Researcher: The target is a YueH-like protein from Bacillales. Its site is mostly a face of beta strands with adjoining loops, and the binder is a nanobody.

Target sequence: MEDSIIIEKQEKHSELEITPRIEKYIVEHFGDTRYIYVSYDIAVGKPMIVVTFEKDHKDITQSDFDTFITYIKETIELEHATVIVDYWLRDLTFNKKF

Starting nanobody: QVQLVESGGGLVQAGGSLTLSCVASGRTSSIYINGWFRQAPGKEREFVAAIRVSDGKTNYADSVKGRFTISRDDAKNTVYLQMNSLKPEETAVYYCAAAVIYTIGDDLDLRKYWGQGTQVTVSS

Structure prediction before any mutation:
């Protein structure tokens, strides 16, 4: 079995499993129909999770964000990631790198 | 480092249709979301629609679902908004938007770019 095939299957499988789980978390904890974008993108060289809400989406708190970070670390089990939660047209942004 | 230019606005009768276009130039490979917002006189700019560049997943404001369609032509770096069954309250300046992620060393930088806007007027 070629290493490139194994690597591609592992990356694709992880992305297919992780992205829906993160989207489900966002819907359950931050509200559903108002978010714009959720991504898990390994191609940047580090996992990246970006959630961008509309201007009038309900504000999350720092505690909500910290809980989301804990979920990513302990339930999704990502050892390293950049996580951004952002609002279009506002100065409200949460950012964590680990 | 990204420029966005809208076109296609104009005057249309209620119930009519209109297609807006937005051409991106510059470091367009860093765009991860294209979107449309609109601003009516005396109101705050509001979200209309967005499309994720990597896979084409879309999201719409509730008020336009089923009537508006966002799409993207990757080869032309162009995002479209097809607007059907237009209502007078949809009279506004429509803005193309892009969310962009840059890498700077080991850091990520998230930026948002806006076009100049195109006027849509829906007469009753």
């Amino acid at each position: 079995m070629e290493d490139s095939i194994i690597i591609e299957k592992q990356e694709k499988h992880s992305e297919l499993e992780i992205t829906p789980r993160i989207e489900k978390y966002i819907v359950e904890h931050f509200g559903d129909t108002r978010y714009i974008y959720v991504s898990y993108d390994i191609a940047v060289g580090k996992p990246m999770i970006v959630v961008t809400f509309e201007k009038d989406h309900k504000d999350i708190t720092q505690s909500d964000f910290d809980t989301f970070i804990t979920y990513i670390k302990e339930t999704i089990e990502l050892e390293h990631a950049t996580v951004i939660v952002d609002y279009w047209l506002r100065d409200l942004t949460f950012n964590k790198k680990f | 480092q990204v420029q966005l230019v809208e076109s296609g606005g104009g005057l249309v009768q209620a119930g009519g249709s209109l297609t807006l276009s937005c051409v991106a130039s510059g470091r367009t490979s860093s765009i991860y979301i294209n979107g449309w917002f609109r601003q009516a006189p005396g109101k705050e700019r509001e979200f209309v629609a967005a499309i994720r560049v990597s896979d084409g997943k879309t999201n719409y404001a509730d008020s336009v679902k089923g009537r508006f369609t966002i799409s993207r032509d990757d080869a032309k770096n162009t995002v479209y908004l097809q607007m059907n069954s237009l209502k007078p309250e949809e009279t506004a300046v429509y803005y193309c938007a892009a969310a962009v992620i840059y890498t700077i060393g080991d850091d990520l930088d998230l930026r948002k770019y806006w076009g100049q806007g195109t006027q849509v007027t829906v007469s009753s």

Modeller: All structures and outcomes here come from computation, and none from experiment. Numbering runs sequentially along each chain, without an antibody scheme. Each mutant is compared with the template, the best design so far.

Researcher: Binder Leu108, in CDR3, rests against target Met48 and Thr82. What does p.Leu108Trp do?

Modeller: It matches the template in silico, and ties are not carried forward. Tryptophan keeps target Met48 and trades Thr82 for Ala43, apparently an even exchange.

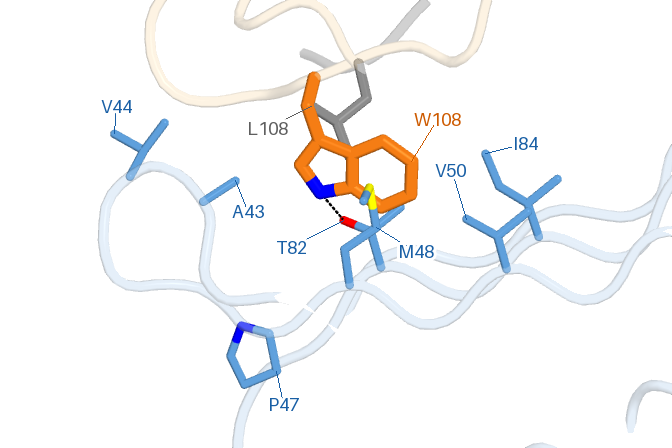
The p.Leu108Trp edit near target Ala43, Met48 and Thr82, with the old side chain gray, the new orange and target residues blue. These views use one predicted model apiece and draw its polar contacts as dashes; only those that persist from model to model count as bonds in the text.

Researcher: And p.Ala50Arg, where the CDR2 alanine grazes target Ile36?

Modeller: This mutant underperforms in silico and has no reliable pose. Arginine may be too bulky here.

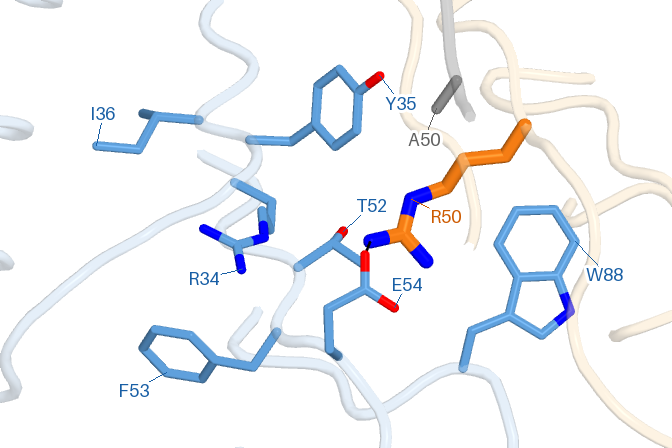
The p.Ala50Arg edit near target Ile36 and Glu54.

Researcher: CDR2's Arg52 contacts target Glu23, Tyr37 and Val38, and CDR3's Ile101 meets target Met48. What about p.Arg52Trp with p.Ile101Ser?

Modeller: The pair performs comparably in silico. Tryptophan retains only Tyr37, and serine hardly reaches Met48. The pose shifts, and new packing, including binder Tyr32 on Met48, may compensate.

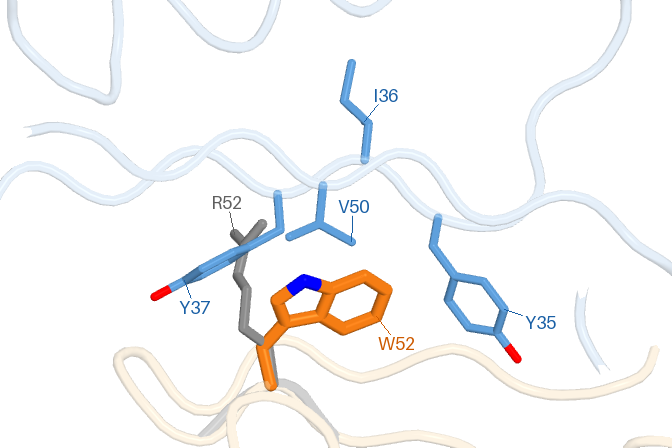
The p.Arg52Trp edit near target Tyr37, with the old binder overlaid on the new pose.

Researcher: CDR3's Asp107 forms a salt bridge with target Lys97. How does p.Asp107Gln fare?

Modeller: It ties in silico. The bridge goes, while binder Asp106 gains a backbone hydrogen bond to Lys97, so the charge seems dispensable.

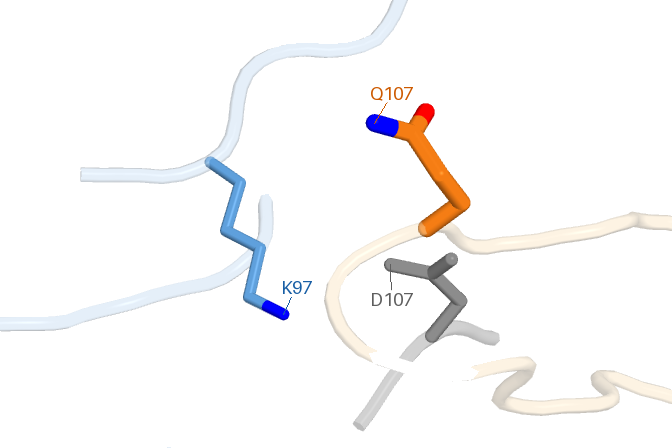
The p.Asp107Gln edit beside target Lys97.

Researcher: In CDR2, Lys57 pairs with target Glu23, and Asn59 hydrogen-bonds to target Tyr35's backbone. What of p.Lys57Asn with p.Asn59Gln?

Modeller: Little changes in silico. In a shifted pose, Asn57's backbone bonds to target Tyr37 and Gln59 lies against target Ile36, perhaps offsetting lost salt bridges.

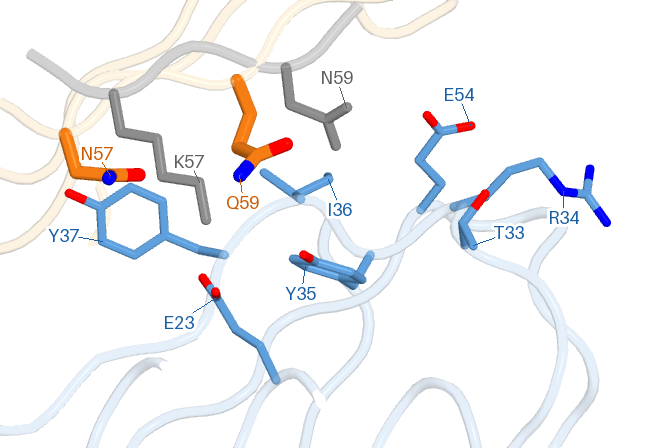
The p.Lys57Asn and p.Asn59Gln edits near target Glu23, Ile36 and Tyr37.

Researcher: CDR1's Ile33 nestles among target Ile36, Tyr37 and Trp88. What happens with p.Ile33Glu?

Modeller: In silico it underperforms, with no dependable pose. Burying a charge among those hydrophobic side chains is probably costly.

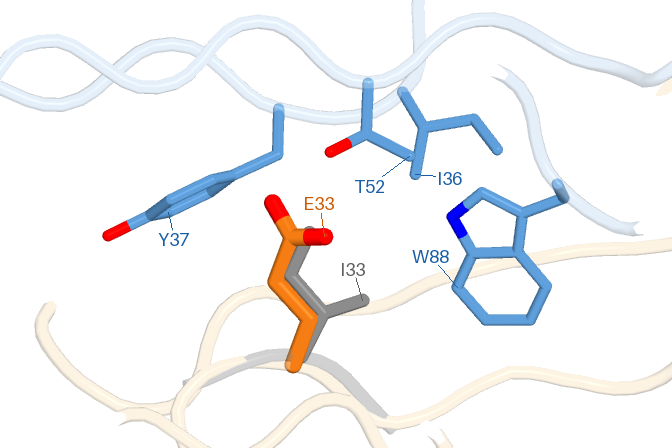
The p.Ile33Glu mutant laid onto the earlier pose, near target Ile36, Tyr37 and Trp88.

Researcher: CDR3's Leu110 lies against target Asp86. And p.Leu110Lys?

Modeller: The mutant underperforms in silico, and its placement is uncertain. Binder Lys112 already pairs with Asp86, so another lysine may crowd positive charges while sacrificing packing.

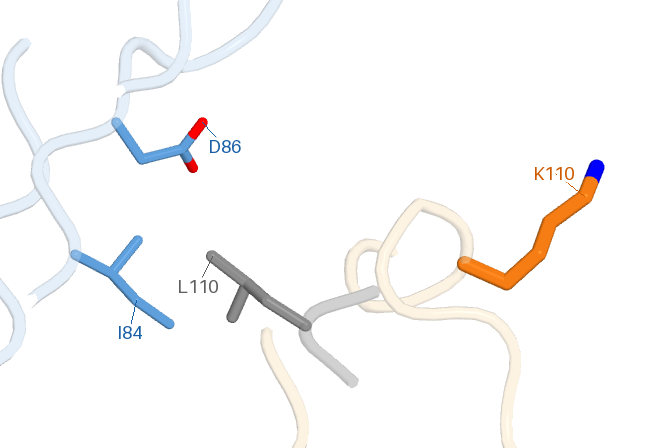
The p.Leu110Lys mutant laid onto the earlier pose, near target Ile84 and Asp86.

Researcher: CDR3's Lys112 bonds to target Asp86 and Tyr87's backbone. What if p.Lys112Val accompanies p.Ile33Thr, at the position touching target Ile36, Tyr37 and Trp88?

Modeller: Together they underperform in silico, giving no trustworthy pose. Reduced hydrophobic packing or the missing salt bridge could be responsible.

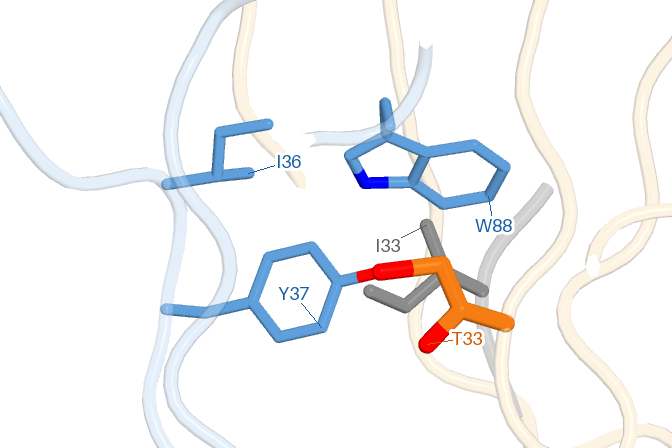
The p.Ile33Thr edit near target Ile36, Tyr37 and Trp88.

Researcher: What about p.Ile33Leu alone, amid those same target residues?

Modeller: It holds level in silico. Leucine keeps only Trp88, suggesting that hydrophobic contact with that ring suffices.

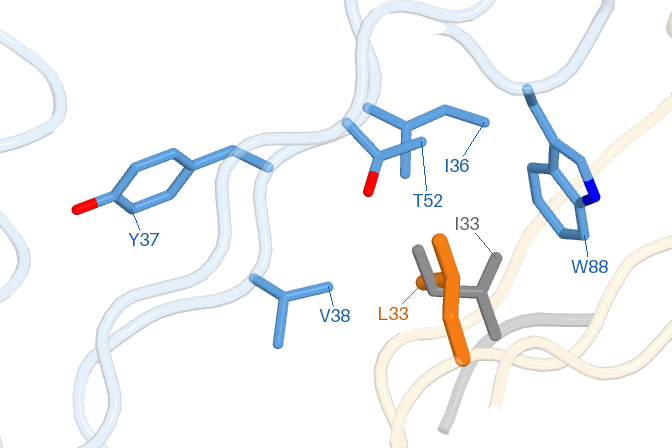
The p.Ile33Leu edit near target Tyr37 and Trp88.

Researcher: And p.Asn59Pro, at the CDR2 residue bonded to target Tyr35's backbone?

Modeller: The result in silico is a draw. The pose moves and proline meets target Ile36 and Tyr37, plausibly replacing the hydrogen bond with packing.

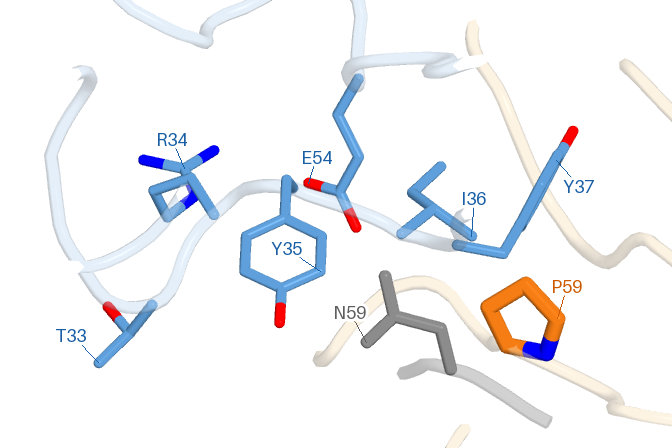
The p.Asn59Pro edit near target Tyr35, Ile36 and Tyr37.

Researcher: Returning to binder Leu108, on target Met48 and Thr82, how does p.Leu108Tyr do?

Modeller: It is on par in silico. Tyrosine keeps both partners, so the larger ring seems tolerated without adding anything.

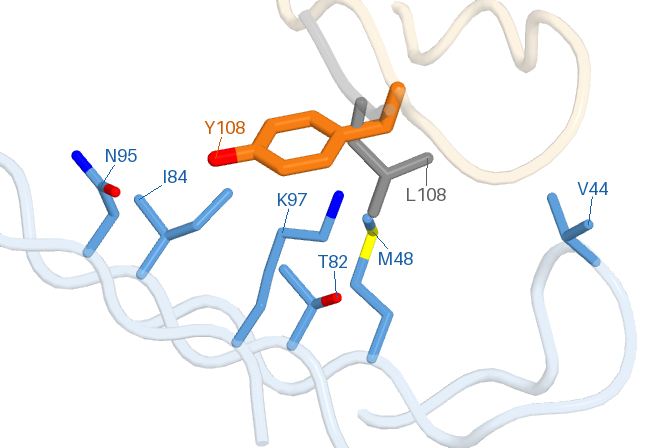
The p.Leu108Tyr edit near target Met48 and Thr82.

Researcher: Binder Ile101 leans on target Met48. What does p.Ile101Met bring?

Modeller: No appreciable change in silico. Methionine also meets Met48, consistent with one hydrophobic chain standing in for another.

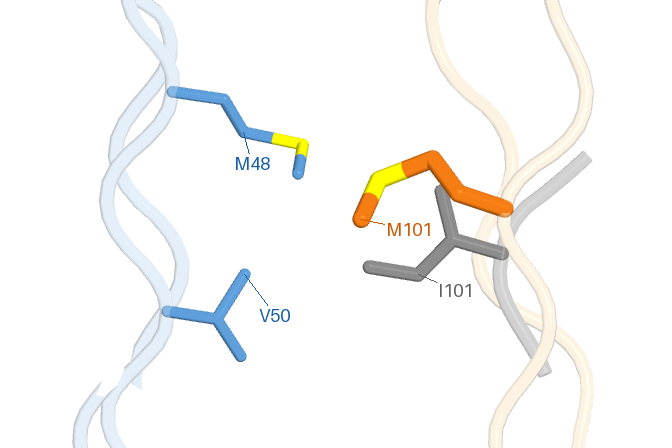
The p.Ile101Met edit near target Met48 and Val50.

Researcher: What about p.Lys112Met, replacing the lysine bonded to target Asp86 and Tyr87?

Modeller: It keeps pace in silico. Methionine contacts target Leu89 and Leu92, but in a different pose, so this says little about the salt bridge's value in the original one.

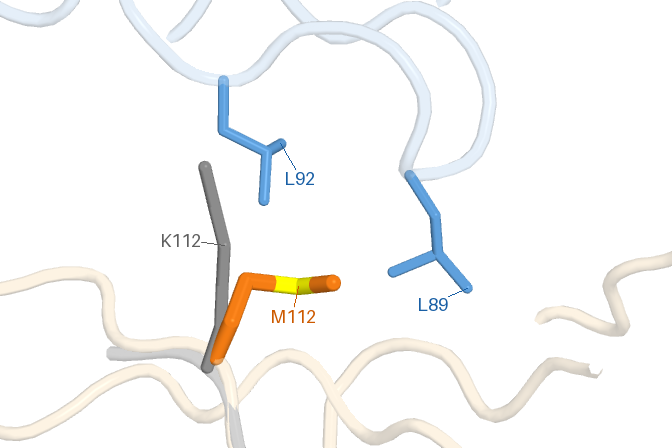
The p.Lys112Met edit near target Leu89 and Leu92, with the old binder overlaid on the new pose.

Researcher: Binder Arg52 engages target Glu23, Tyr37 and Val38, while CDR3's Ala99 sits on target Trp88. And p.Arg52Lys with p.Ala99Pro?

Modeller: They come out about even in silico. Lysine forms a salt bridge with target Glu15 instead, and proline stays on Trp88, so both roles appear roughly preserved.

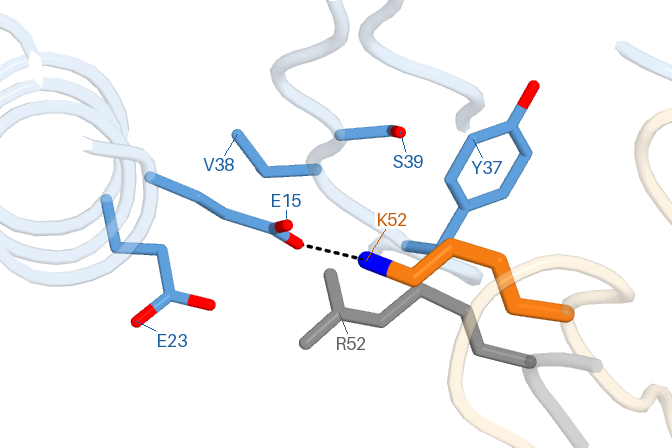
The p.Arg52Lys edit near target Glu15, Glu23 and Tyr37.

Researcher: CDR3's Ala98 has no consistent contact with the target. What does p.Ala98Val do?

Modeller: It outperforms the template in silico by a wide margin and replaces it. Valine only brushes target Trp88, but the pose shifts. CDR1's Tyr32 leaves target Tyr37, hydrogen-bonds to target Ser39 and Asp41, and meets Met48, while binder Arg52 loses its salt bridge. The effect is probably indirect, with the added bulk resettling the loops.

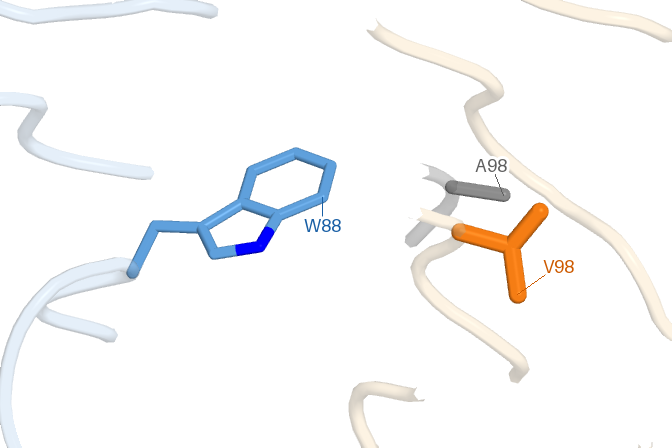
The p.Ala98Val edit beside target Trp88.

Researcher: Neighbouring binder Ala97 rests on target Trp88. How about p.Ala97Gly?

Modeller: Against the Val98 template, it underperforms in silico. Glycine scarcely reaches the ring, so the missing methyl group likely matters, and added flexibility may contribute.

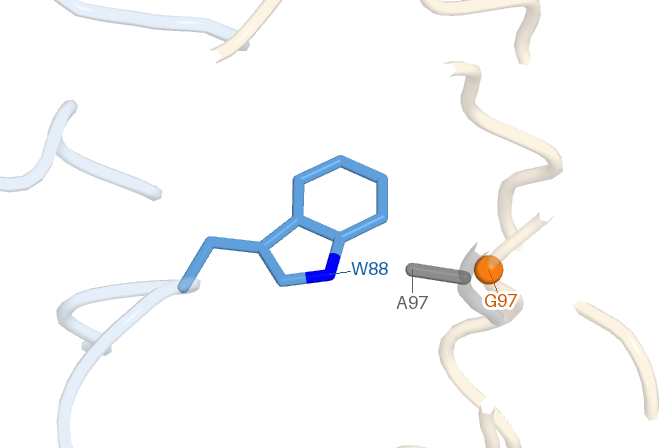
The p.Ala97Gly edit beside target Trp88.

Researcher: Binder Ala99 touches target Trp88, and binder Leu108 now contacts target Met48, Thr82 and Asn95. What of p.Ala99Lys with p.Leu108Tyr?

Modeller: This combination underperforms in silico. Lysine adds bonds to target Thr52 and Asp86, and tyrosine to the target backbone at Ala43 and Lys46. However, the pose shifts and binder Tyr32 loses Ser39, Asp41 and Met48, which may outweigh those gains. Tyr108 is neutral on the starting design, so suspicion falls on lysine, though it is never tested alone.

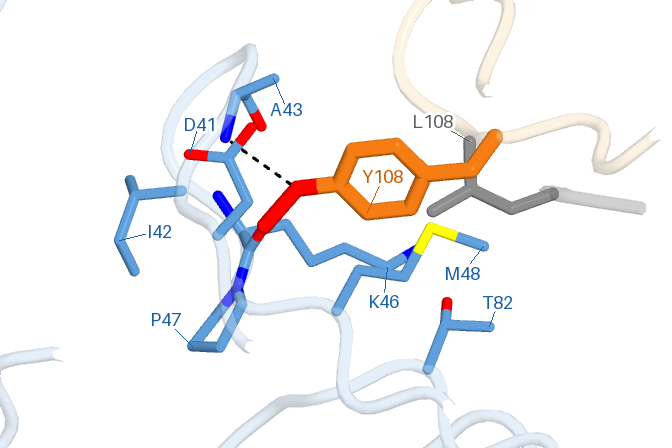
The p.Leu108Tyr edit near target Ala43, Lys46 and Met48.

Researcher: In CDR3, Thr103 skims target Val44, and Asp109 skims target Asn95. What follows from p.Thr103Leu with p.Asp109Glu?

Modeller: The mutant outperforms in silico, and both edits join the template. Leucine lies against target Ile5 and Val44, with a backbone-to-backbone hydrogen bond to Asp3, while Glu109 remains marginal. Binder Arg27 also gains target Glu2. Engaging the target's N-terminal stretch is the likely benefit, although neither edit is isolated.

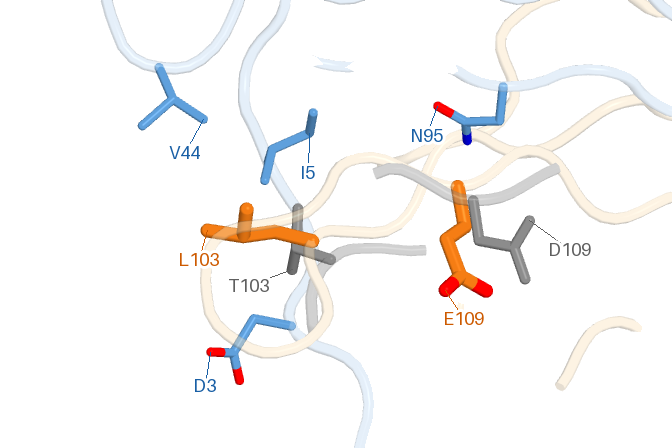
The p.Thr103Leu and p.Asp109Glu edits near target Asp3, Ile5, Val44 and Asn95.

Researcher: CDR3's Tyr102 rests on target Glu2, and Leu103 on target Asp3, Ile5 and Val44. And p.Tyr102Glu with p.Leu103Gly?

Modeller: It underperforms heavily in silico. Neither new residue holds a contact, the pose shifts, and binder Arg27 and Ser29 release target Glu2 and Ser4. Glutamate may be repelled by this acidic stretch while glycine removes packing, but their shares cannot be separated.

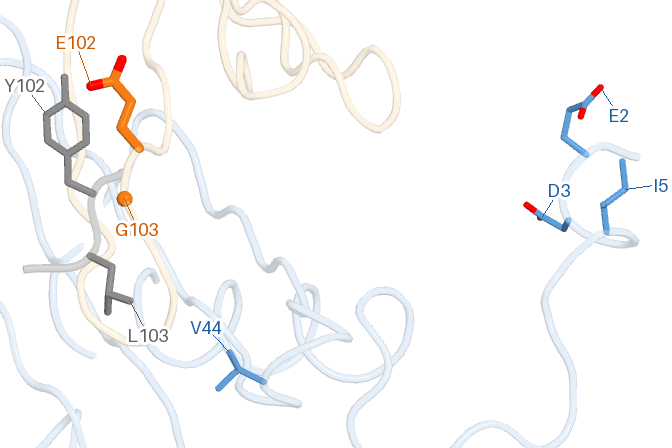
The p.Tyr102Glu and p.Leu103Gly edits near target Glu2, Asp3, Ile5 and Val44.

Researcher: Which design is best overall?

Modeller: The one carrying p.Ala98Val, p.Thr103Leu and p.Asp109Glu, which far outperforms the start in silico and has a confidently predicted interface.

Final nanobody: QVQLVESGGGLVQAGGSLTLSCVASGRTSSIYINGWFRQAPGKEREFVAAIRVSDGKTNYADSVKGRFTISRDDAKNTVYLQMNSLKPEETAVYYCAVAVIYLIGDDLELRKYWGQGTQVTVSS

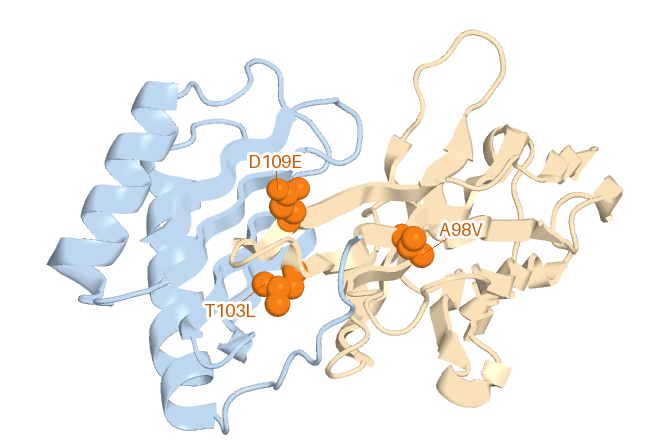
The final complex, with the target pale blue, the binder pale orange and side chains differing from the start as orange spheres.

Researcher: So what does this target want from a binder?

Modeller: The predictions favor hydrophobic cover for target Trp88, supplied by binder Ile33, Phe37, Ala97, Ala99 and Trp114. They favor valine at binder position 98, with a pose in which Tyr32 bonds to target Ser39 and Asp41. They also favor large, uncharged side chains at binder positions 102 and 103, against the target's N-terminal stretch. Binder positions 101 and 108 accept several hydrophobic residues near target Met48, while the salt bridges from binder positions 52, 57 and 107 appear replaceable.

On the binder, they disfavor glutamate at 33, arginine at 50, lysine at 110 and glycine at 97. The pairs Thr33 with Val112, Lys99 with Tyr108, and Glu102 with Gly103 are also disfavored. Extra polar bonds are not expected to help if they displace the binder's Tyr32.